# Mutations at the interface between an antibody Fv and a helix-turn-helix protein

The starting design was an antibody Fv modelled against a helix-turn-helix domain-containing protein from Actinomycetes.

Target: MAPADTPGDRAASVSNATSASQFLTVAEVASLMRVSKMTVYRLVHNGELPAVRVGRSFRVHAKAVHDYLETSYFDAG

Starting design: VH: EVQLVQSGAEVKKPGESLKISCKGSGYTFTKYTIGWVRQMPGKGLEWMGMIATVNDRTYYSEKFKVQVTISADKSISTAYLQWSSLKASDTAMYYCARYIITEYYKTVYWGQGTLVTVSS VL: DIVMTQTPLSLSVTPGQPASISCRSSQSLETEDGFNFLHWYLQKPGQSPQLLIYEASNRASGVPDRFSGSGSGTDFTLKISRVEAEDVGVYYCMQIMVTPHTFGQGTKVEIK

All structures and binding effects described here came from computation rather than experiment. Binder residues are marked HC (heavy chain) or LC (light chain), unmarked residues belong to the target, and numbering is sequential along each chain.

The HC loops covered Asn46, in a target helix, and the following loop at Gly47, Glu48 and Pro50. The LC lay along the helical face from Lys37 to His45 and reached the strand residues Arg53, Ser57 and Phe58. Each candidate was made from, and compared with, the best design so far.

## Phenylalanine in place of LC Glu55, tryptophan in place of LC Val98

LC Glu55, in CDR-L2, touched Met38 and formed a salt bridge with Arg42, while LC Val98, in CDR-L3, rested on Arg53. The candidate ranked lower than the starting design. Tryptophan added contacts with Val52 and Phe58, but phenylalanine kept only Met38. Lost charge pairing or awkward bulk may have outweighed the extra packing.

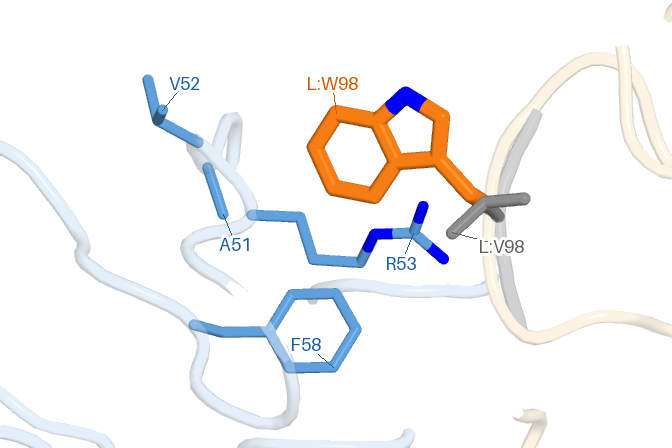
Tryptophan (orange) in place of LC Val98 (gray), with target residues Val52, Arg53 and Phe58 (blue). Only one of the repeated predictions is pictured each time, with dashes for its possible hydrogen bonds; the description keeps to bonds found in a majority of the models.

## Aspartate in place of HC Asn55, tryptophan in place of HC Arg57

In CDR-H2, HC Asn55 grazed Glu48 and HC Arg57 lay against Pro50. This pair scored far below the starting design and gave no reliable pose. Both mutations made the loop more negative, which may have been unfavorable beside Glu48.

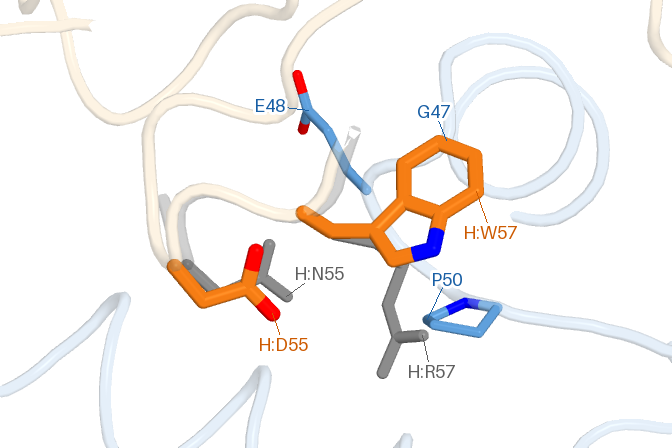
Aspartate and tryptophan in place of HC Asn55 and HC Arg57, overlaid on the earlier pose near Glu48 and Pro50.

## Asparagine in place of LC Ser28, glycine in place of LC Thr31

Within CDR-L1, LC Ser28 scarcely reached Arg53 and Arg56, whereas LC Thr31 packed against Tyr41. The mutations were predicted to be neutral and were not kept. Asparagine remained peripheral, and glycine exchanged the Tyr41 contact for a backbone hydrogen bond to Arg56, perhaps an even trade.

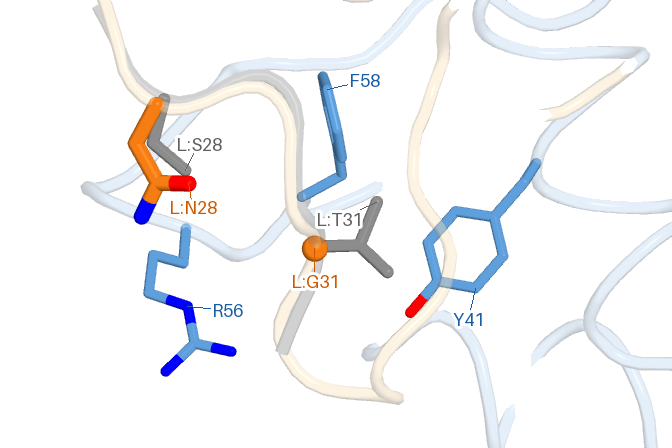
Asparagine and glycine in place of LC Ser28 and LC Thr31, near Tyr41 and Arg56.

## Valine in place of LC Glu55, tyrosine in place of LC Val98

The original glutamate met Met38 and Arg42, and the original valine met Arg53. This candidate ranked about level with the starting design, which was retained. Packing on Met38 and Arg53 persisted, and the HC Thr102 backbone gained a hydrogen bond to Arg42. The salt bridge thus appeared replaceable, making its loss an incomplete explanation for the first candidate.

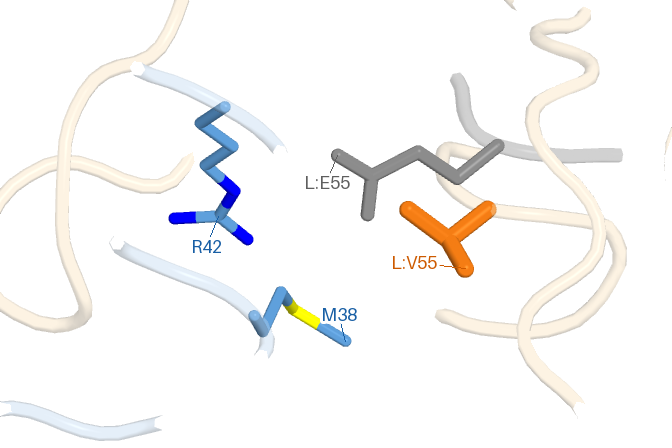
Valine in place of LC Glu55, beside Met38 and Arg42.

## Asparagine in place of HC Thr33, leucine in place of LC Ile96

HC Thr33, in CDR-H1, hydrogen-bonded to Glu48 and the Asn46 backbone; in CDR-L3, the LC Ile96 backbone bonded to His45. The candidate ranked far lower and could not be placed with confidence. Both mutations removed β-branched side chains, which may have held these bonds in register.

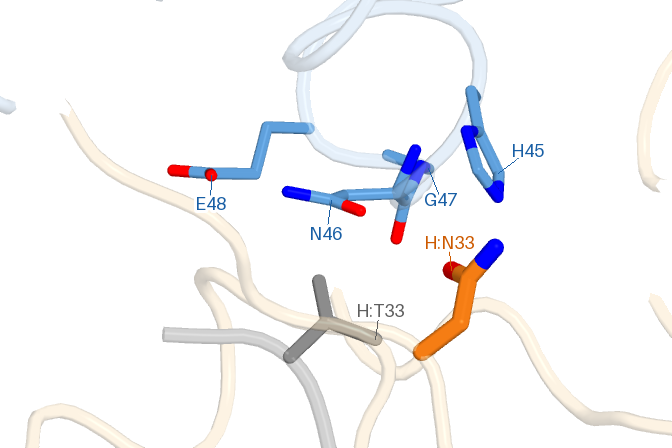
Asparagine in place of HC Thr33, with Asn46, Gly47 and Glu48.

## Tyrosine in place of HC Thr33, aspartate in place of LC Ser28

HC Thr33 bridged Asn46 and Glu48, while LC Ser28 sat at the rim. Together the mutations were predicted to be deleterious. Tyrosine packed against Asn46 and Gly47 and bonded to the Gly47 backbone, and both LC Asp28 and LC Glu30 formed salt bridges with Arg56. These gains apparently failed to offset the threonine's lost hydrogen bonds.

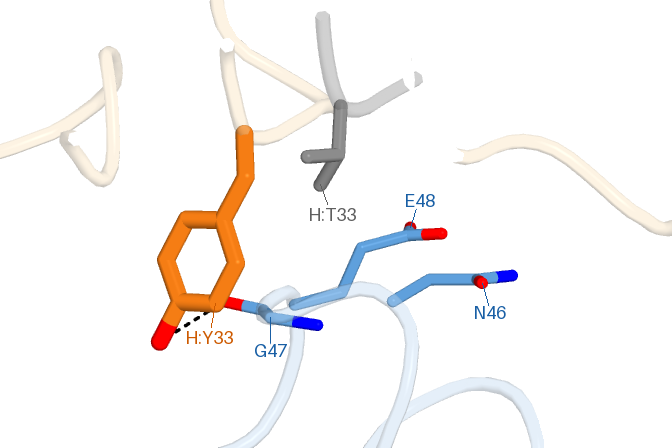
Tyrosine in place of HC Thr33, beside Asn46, Gly47 and Glu48.

## Proline in place of LC Asp33, tyrosine in place of LC Ile96

LC Asp33, in CDR-L1, made a salt bridge with Lys37 and a hydrogen bond to Tyr41, and LC Ile96 bonded to His45. The result scored far below the starting design, with its placement uncertain. Removing the carboxylate, constraining the loop or crowding His45 could each have contributed.

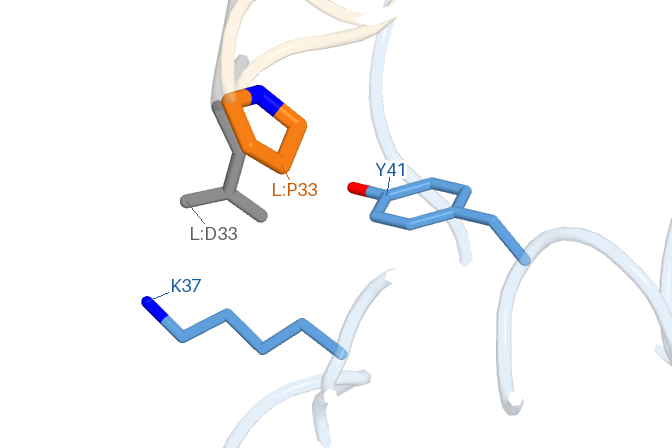
Proline in place of LC Asp33, near Lys37 and Tyr41.

## Tyrosine in place of HC Met50, isoleucine in place of LC Asp33

HC Met50, in CDR-H2, leaned on Asn46, and LC Asp33 engaged Lys37 and Tyr41. This combination was predicted to be strongly deleterious, and no dependable pose emerged. Isoleucine could not reproduce the aspartate's polar bonds, and a rigid ring may have fitted poorly against Asn46.

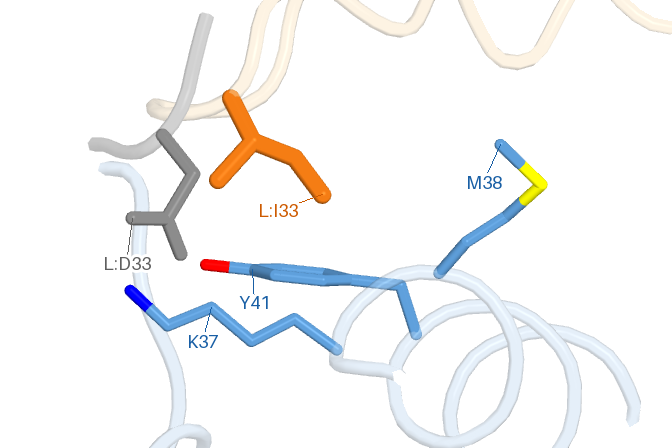
Isoleucine in place of LC Asp33, with Lys37, Met38 and Tyr41.

## Leucine in place of LC Phe37, arginine in place of LC Glu55

LC Phe37, in CDR-L1, spanned Met38, Tyr41 and His45, while LC Glu55 paired with Arg42. The candidate ranked far lower, without a well-defined pose. Leucine probably covered less of the helix, and the new arginine may have repelled Arg42.

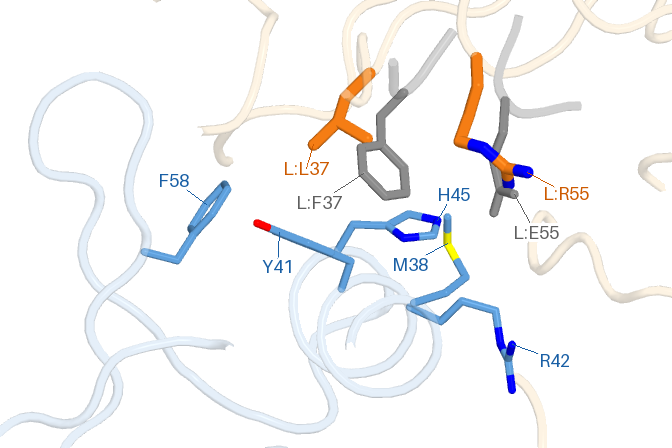
Leucine and arginine in place of LC Phe37 and LC Glu55, near Met38, Tyr41, Arg42 and His45.

## Glutamine in place of HC Tyr99, isoleucine in place of LC Thr31

HC Tyr99, in CDR-H3, only brushed Asn46, and LC Thr31 touched Tyr41. The pair scored below the starting design. Glutamine remained marginal and isoleucine additionally reached Phe58, but other LC contacts with Lys37, Arg53 and Ser57 were lost, suggesting a shift in how the loops sat.

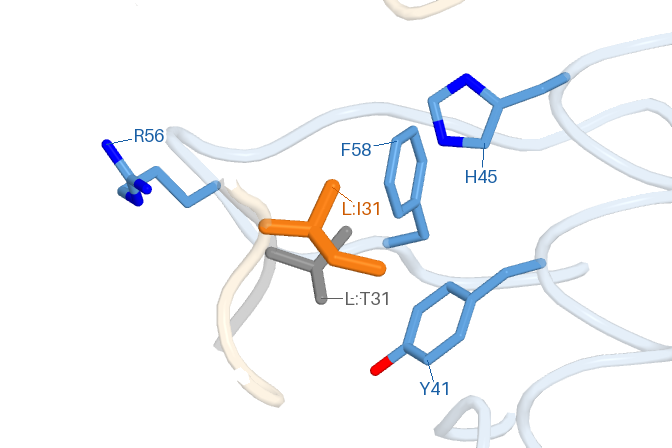
Isoleucine in place of LC Thr31, beside Tyr41 and Phe58.

## Aspartate in place of LC Thr31, tryptophan in place of LC Phe37

Both original residues touched Tyr41, and the phenylalanine also met Met38 and His45. The candidate ranked higher and became the best design so far. Aspartate kept Tyr41 and added a backbone hydrogen bond to Arg56. Tryptophan extended the packing to Arg42 and hydrogen-bonded to His45. Its broader ring plausibly suited the helical face, although the mutations were not tested separately.

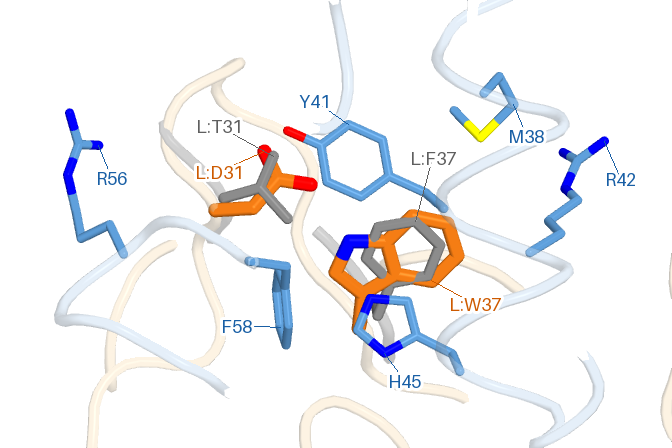
Aspartate and tryptophan in place of LC Thr31 and LC Phe37, with Tyr41, Arg42, His45 and Arg56.

## Isoleucine in place of HC Thr33, phenylalanine in place of HC Tyr59

HC Thr33 still bonded to Asn46 and Glu48, and HC Tyr59, in CDR-H2, to the Gly47 backbone. The candidate scored far below the best design so far and lacked a trustworthy pose. Each mutation removed a hydroxyl while roughly preserving shape, suggesting that this stretch of the target needed hydrogen-bonding partners.

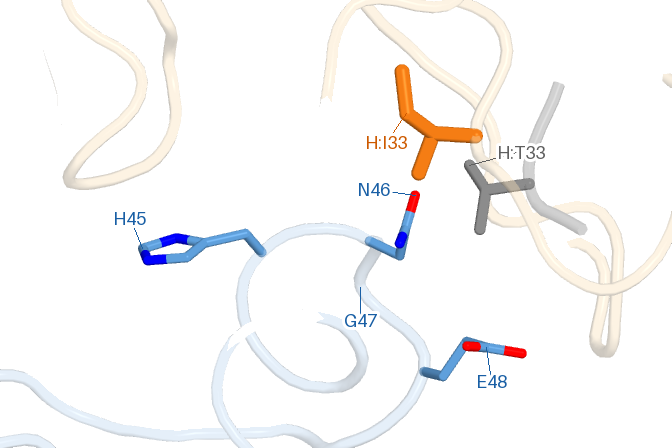
Isoleucine in place of HC Thr33, near Asn46, Gly47 and Glu48.

## Threonine in place of LC Asp31, methionine in place of LC Trp37

LC Asp31 contacted Tyr41 and Arg56, while LC Trp37 covered Met38, Tyr41, Arg42 and His45. These mutations were predicted to be deleterious. Threonine retained only Tyr41, and methionine only His45, consistent with a preference for a broad aromatic surface over the helix.

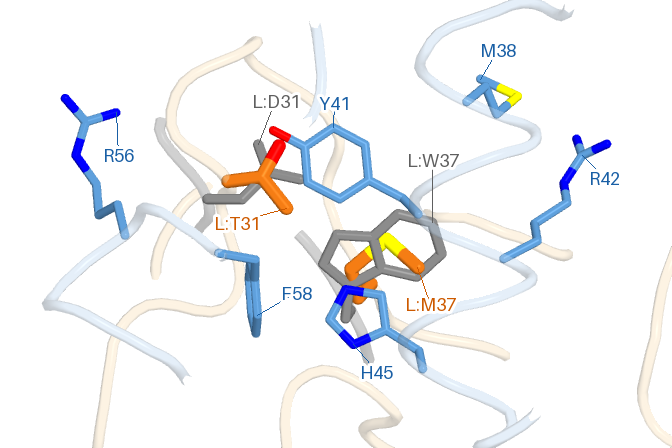
Threonine and methionine in place of LC Asp31 and LC Trp37, with Tyr41, His45 and Arg56.

## Phenylalanine in place of HC Ile100, threonine in place of HC Ile101

In CDR-H3, HC Ile100 lightly touched Asn46, and the HC Ile101 backbone bonded to Arg42. This candidate scored above the best design so far, and both mutations were carried forward. Phenylalanine packed against Arg42 and made a backbone hydrogen bond to Asn46. Threonine kept the Arg42 bond, touched Leu43 and hydrogen-bonded to Glu48. The ring and hydroxyl may both have helped, even though LC Trp37 lost its bond to His45.

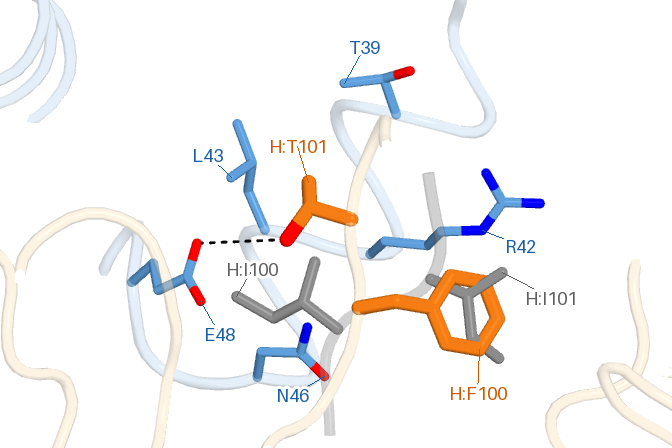
Phenylalanine and threonine in place of HC Ile100 and HC Ile101, near Arg42, Asn46 and Glu48, with the earlier binder overlaid on the new pose.

## Threonine in place of LC Asp31, phenylalanine in place of LC Met97

LC Asp31 met Tyr41 and Arg56; LC Met97, in CDR-L3, lay on Arg53 and Phe58 and bonded to His45 through its backbone. The pair was predicted to be neutral and was set aside. Phenylalanine reproduced the methionine's contacts, while threonine traded Arg56 for Phe58. This hinted that the aspartate mattered less than the tryptophan introduced with it.

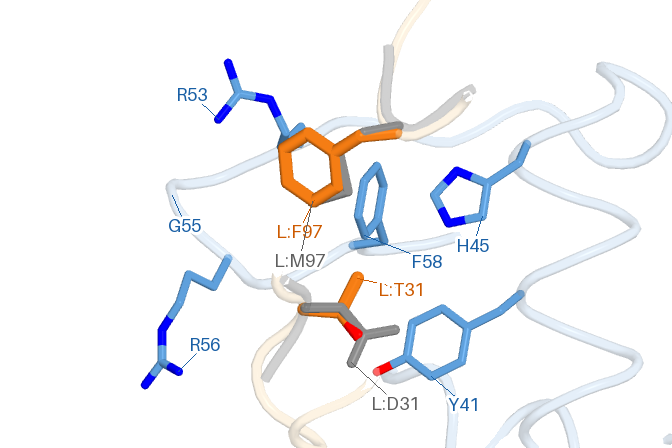
Threonine and phenylalanine in place of LC Asp31 and LC Met97, near Tyr41, Arg53 and Phe58.

## Valine in place of HC Tyr99, histidine in place of LC Glu32

HC Tyr99 now rested on Asn46, and LC Glu32, in CDR-L1, touched Arg56 and Ser57, pairing backbone to backbone with the former. The ranking was essentially unchanged, and neither mutation was adopted. All these contacts survived, probably because they depended little on side-chain identity.

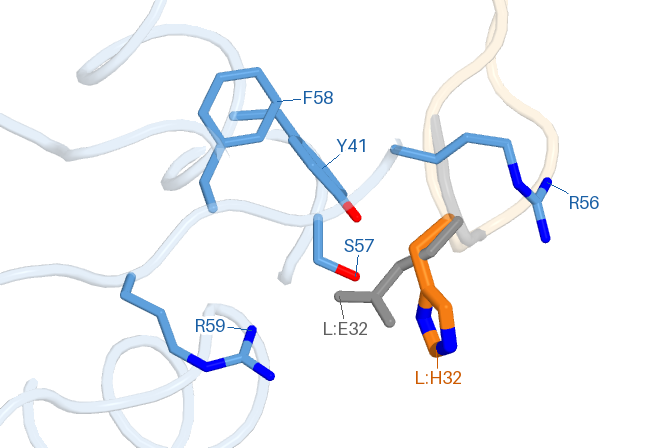
Histidine in place of LC Glu32, beside Arg56 and Ser57.

## Proline in place of HC Val54, valine in place of LC His101

HC Val54, in CDR-H2, sat against Glu48, Tyr68 and Thr71, while LC His101, in CDR-L3, hydrogen-bonded to the His45 backbone. The candidate ranked far lower. Proline kept only Glu48, valine made no stable contact, and LC Met97 also lost its bond to His45. Reduced packing and poorer anchoring of the helix may both have contributed.

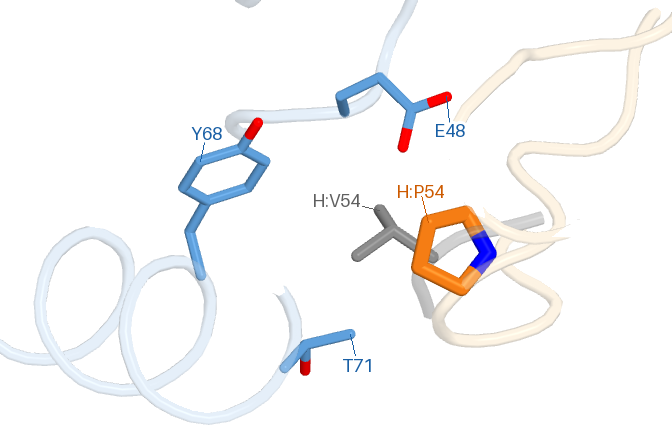
Proline in place of HC Val54, with Glu48, Tyr68 and Thr71.

## Tyrosine in place of HC Phe100, glycine in place of LC Asp31

HC Phe100 engaged Arg42 and Asn46, and LC Asp31 engaged Tyr41 and Arg56. The candidate scored below the best design so far. Tyrosine preserved the phenylalanine's contacts, but glycine lost Tyr41, and LC packing on Lys37 and Arg53 diminished. Since glycine had been tolerated here earlier, the contacts did not settle the cause.

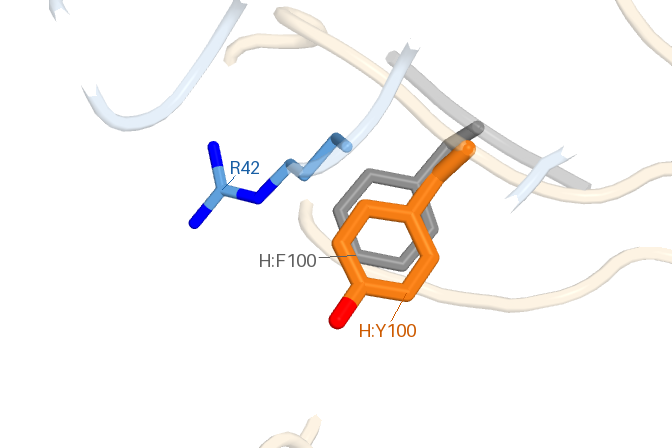
Tyrosine in place of HC Phe100, beside Arg42.

## The final design and the target's preferences

The best design overall ranked far higher than the start and had a confidently predicted interface. It carried aspartate in place of LC Thr31, tryptophan in place of LC Phe37, phenylalanine in place of HC Ile100 and threonine in place of HC Ile101.

Final design: VH: EVQLVQSGAEVKKPGESLKISCKGSGYTFTKYTIGWVRQMPGKGLEWMGMIATVNDRTYYSEKFKVQVTISADKSISTAYLQWSSLKASDTAMYYCARYFTTEYYKTVYWGQGTLVTVSS VL: DIVMTQTPLSLSVTPGQPASISCRSSQSLEDEDGFNWLHWYLQKPGQSPQLLIYEASNRASGVPDRFSGSGSGTDFTLKISRVEAEDVGVYYCMQIMVTPHTFGQGTKVEIK

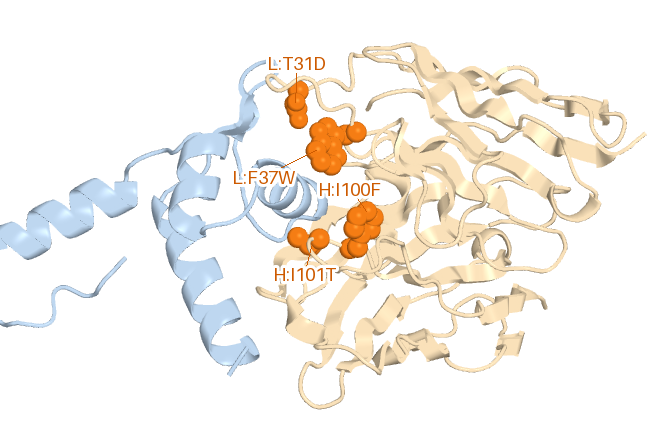
The final complex, with the target pale blue, the binder pale orange and the mutated side chains as orange spheres.

Because mutations came in pairs, preferences at single positions remained inferences. The predictions favored aromatic cover of the helix, with LC Trp37 across Met38, Tyr41, Arg42 and His45, and HC Phe100 against Arg42. From His45 to Glu48 they favored hydrogen-bonding side chains: small hydroxyl-bearing residues at HC Thr33 and HC Thr101, the phenol of HC Tyr59 and the imidazole of LC His101. They also supported keeping the acidic LC Asp33 beside Lys37 and the compact, hydrophobic HC Val54 against Tyr68.

There was more latitude at LC Glu32, LC Met97 and HC Tyr99. The changes the predictions argued against were shrinking the aromatic at LC Trp37, placing like charges near Arg42 or Glu48, and giving up central hydrogen bonds for hydrophobic bulk or salt bridges at the rim.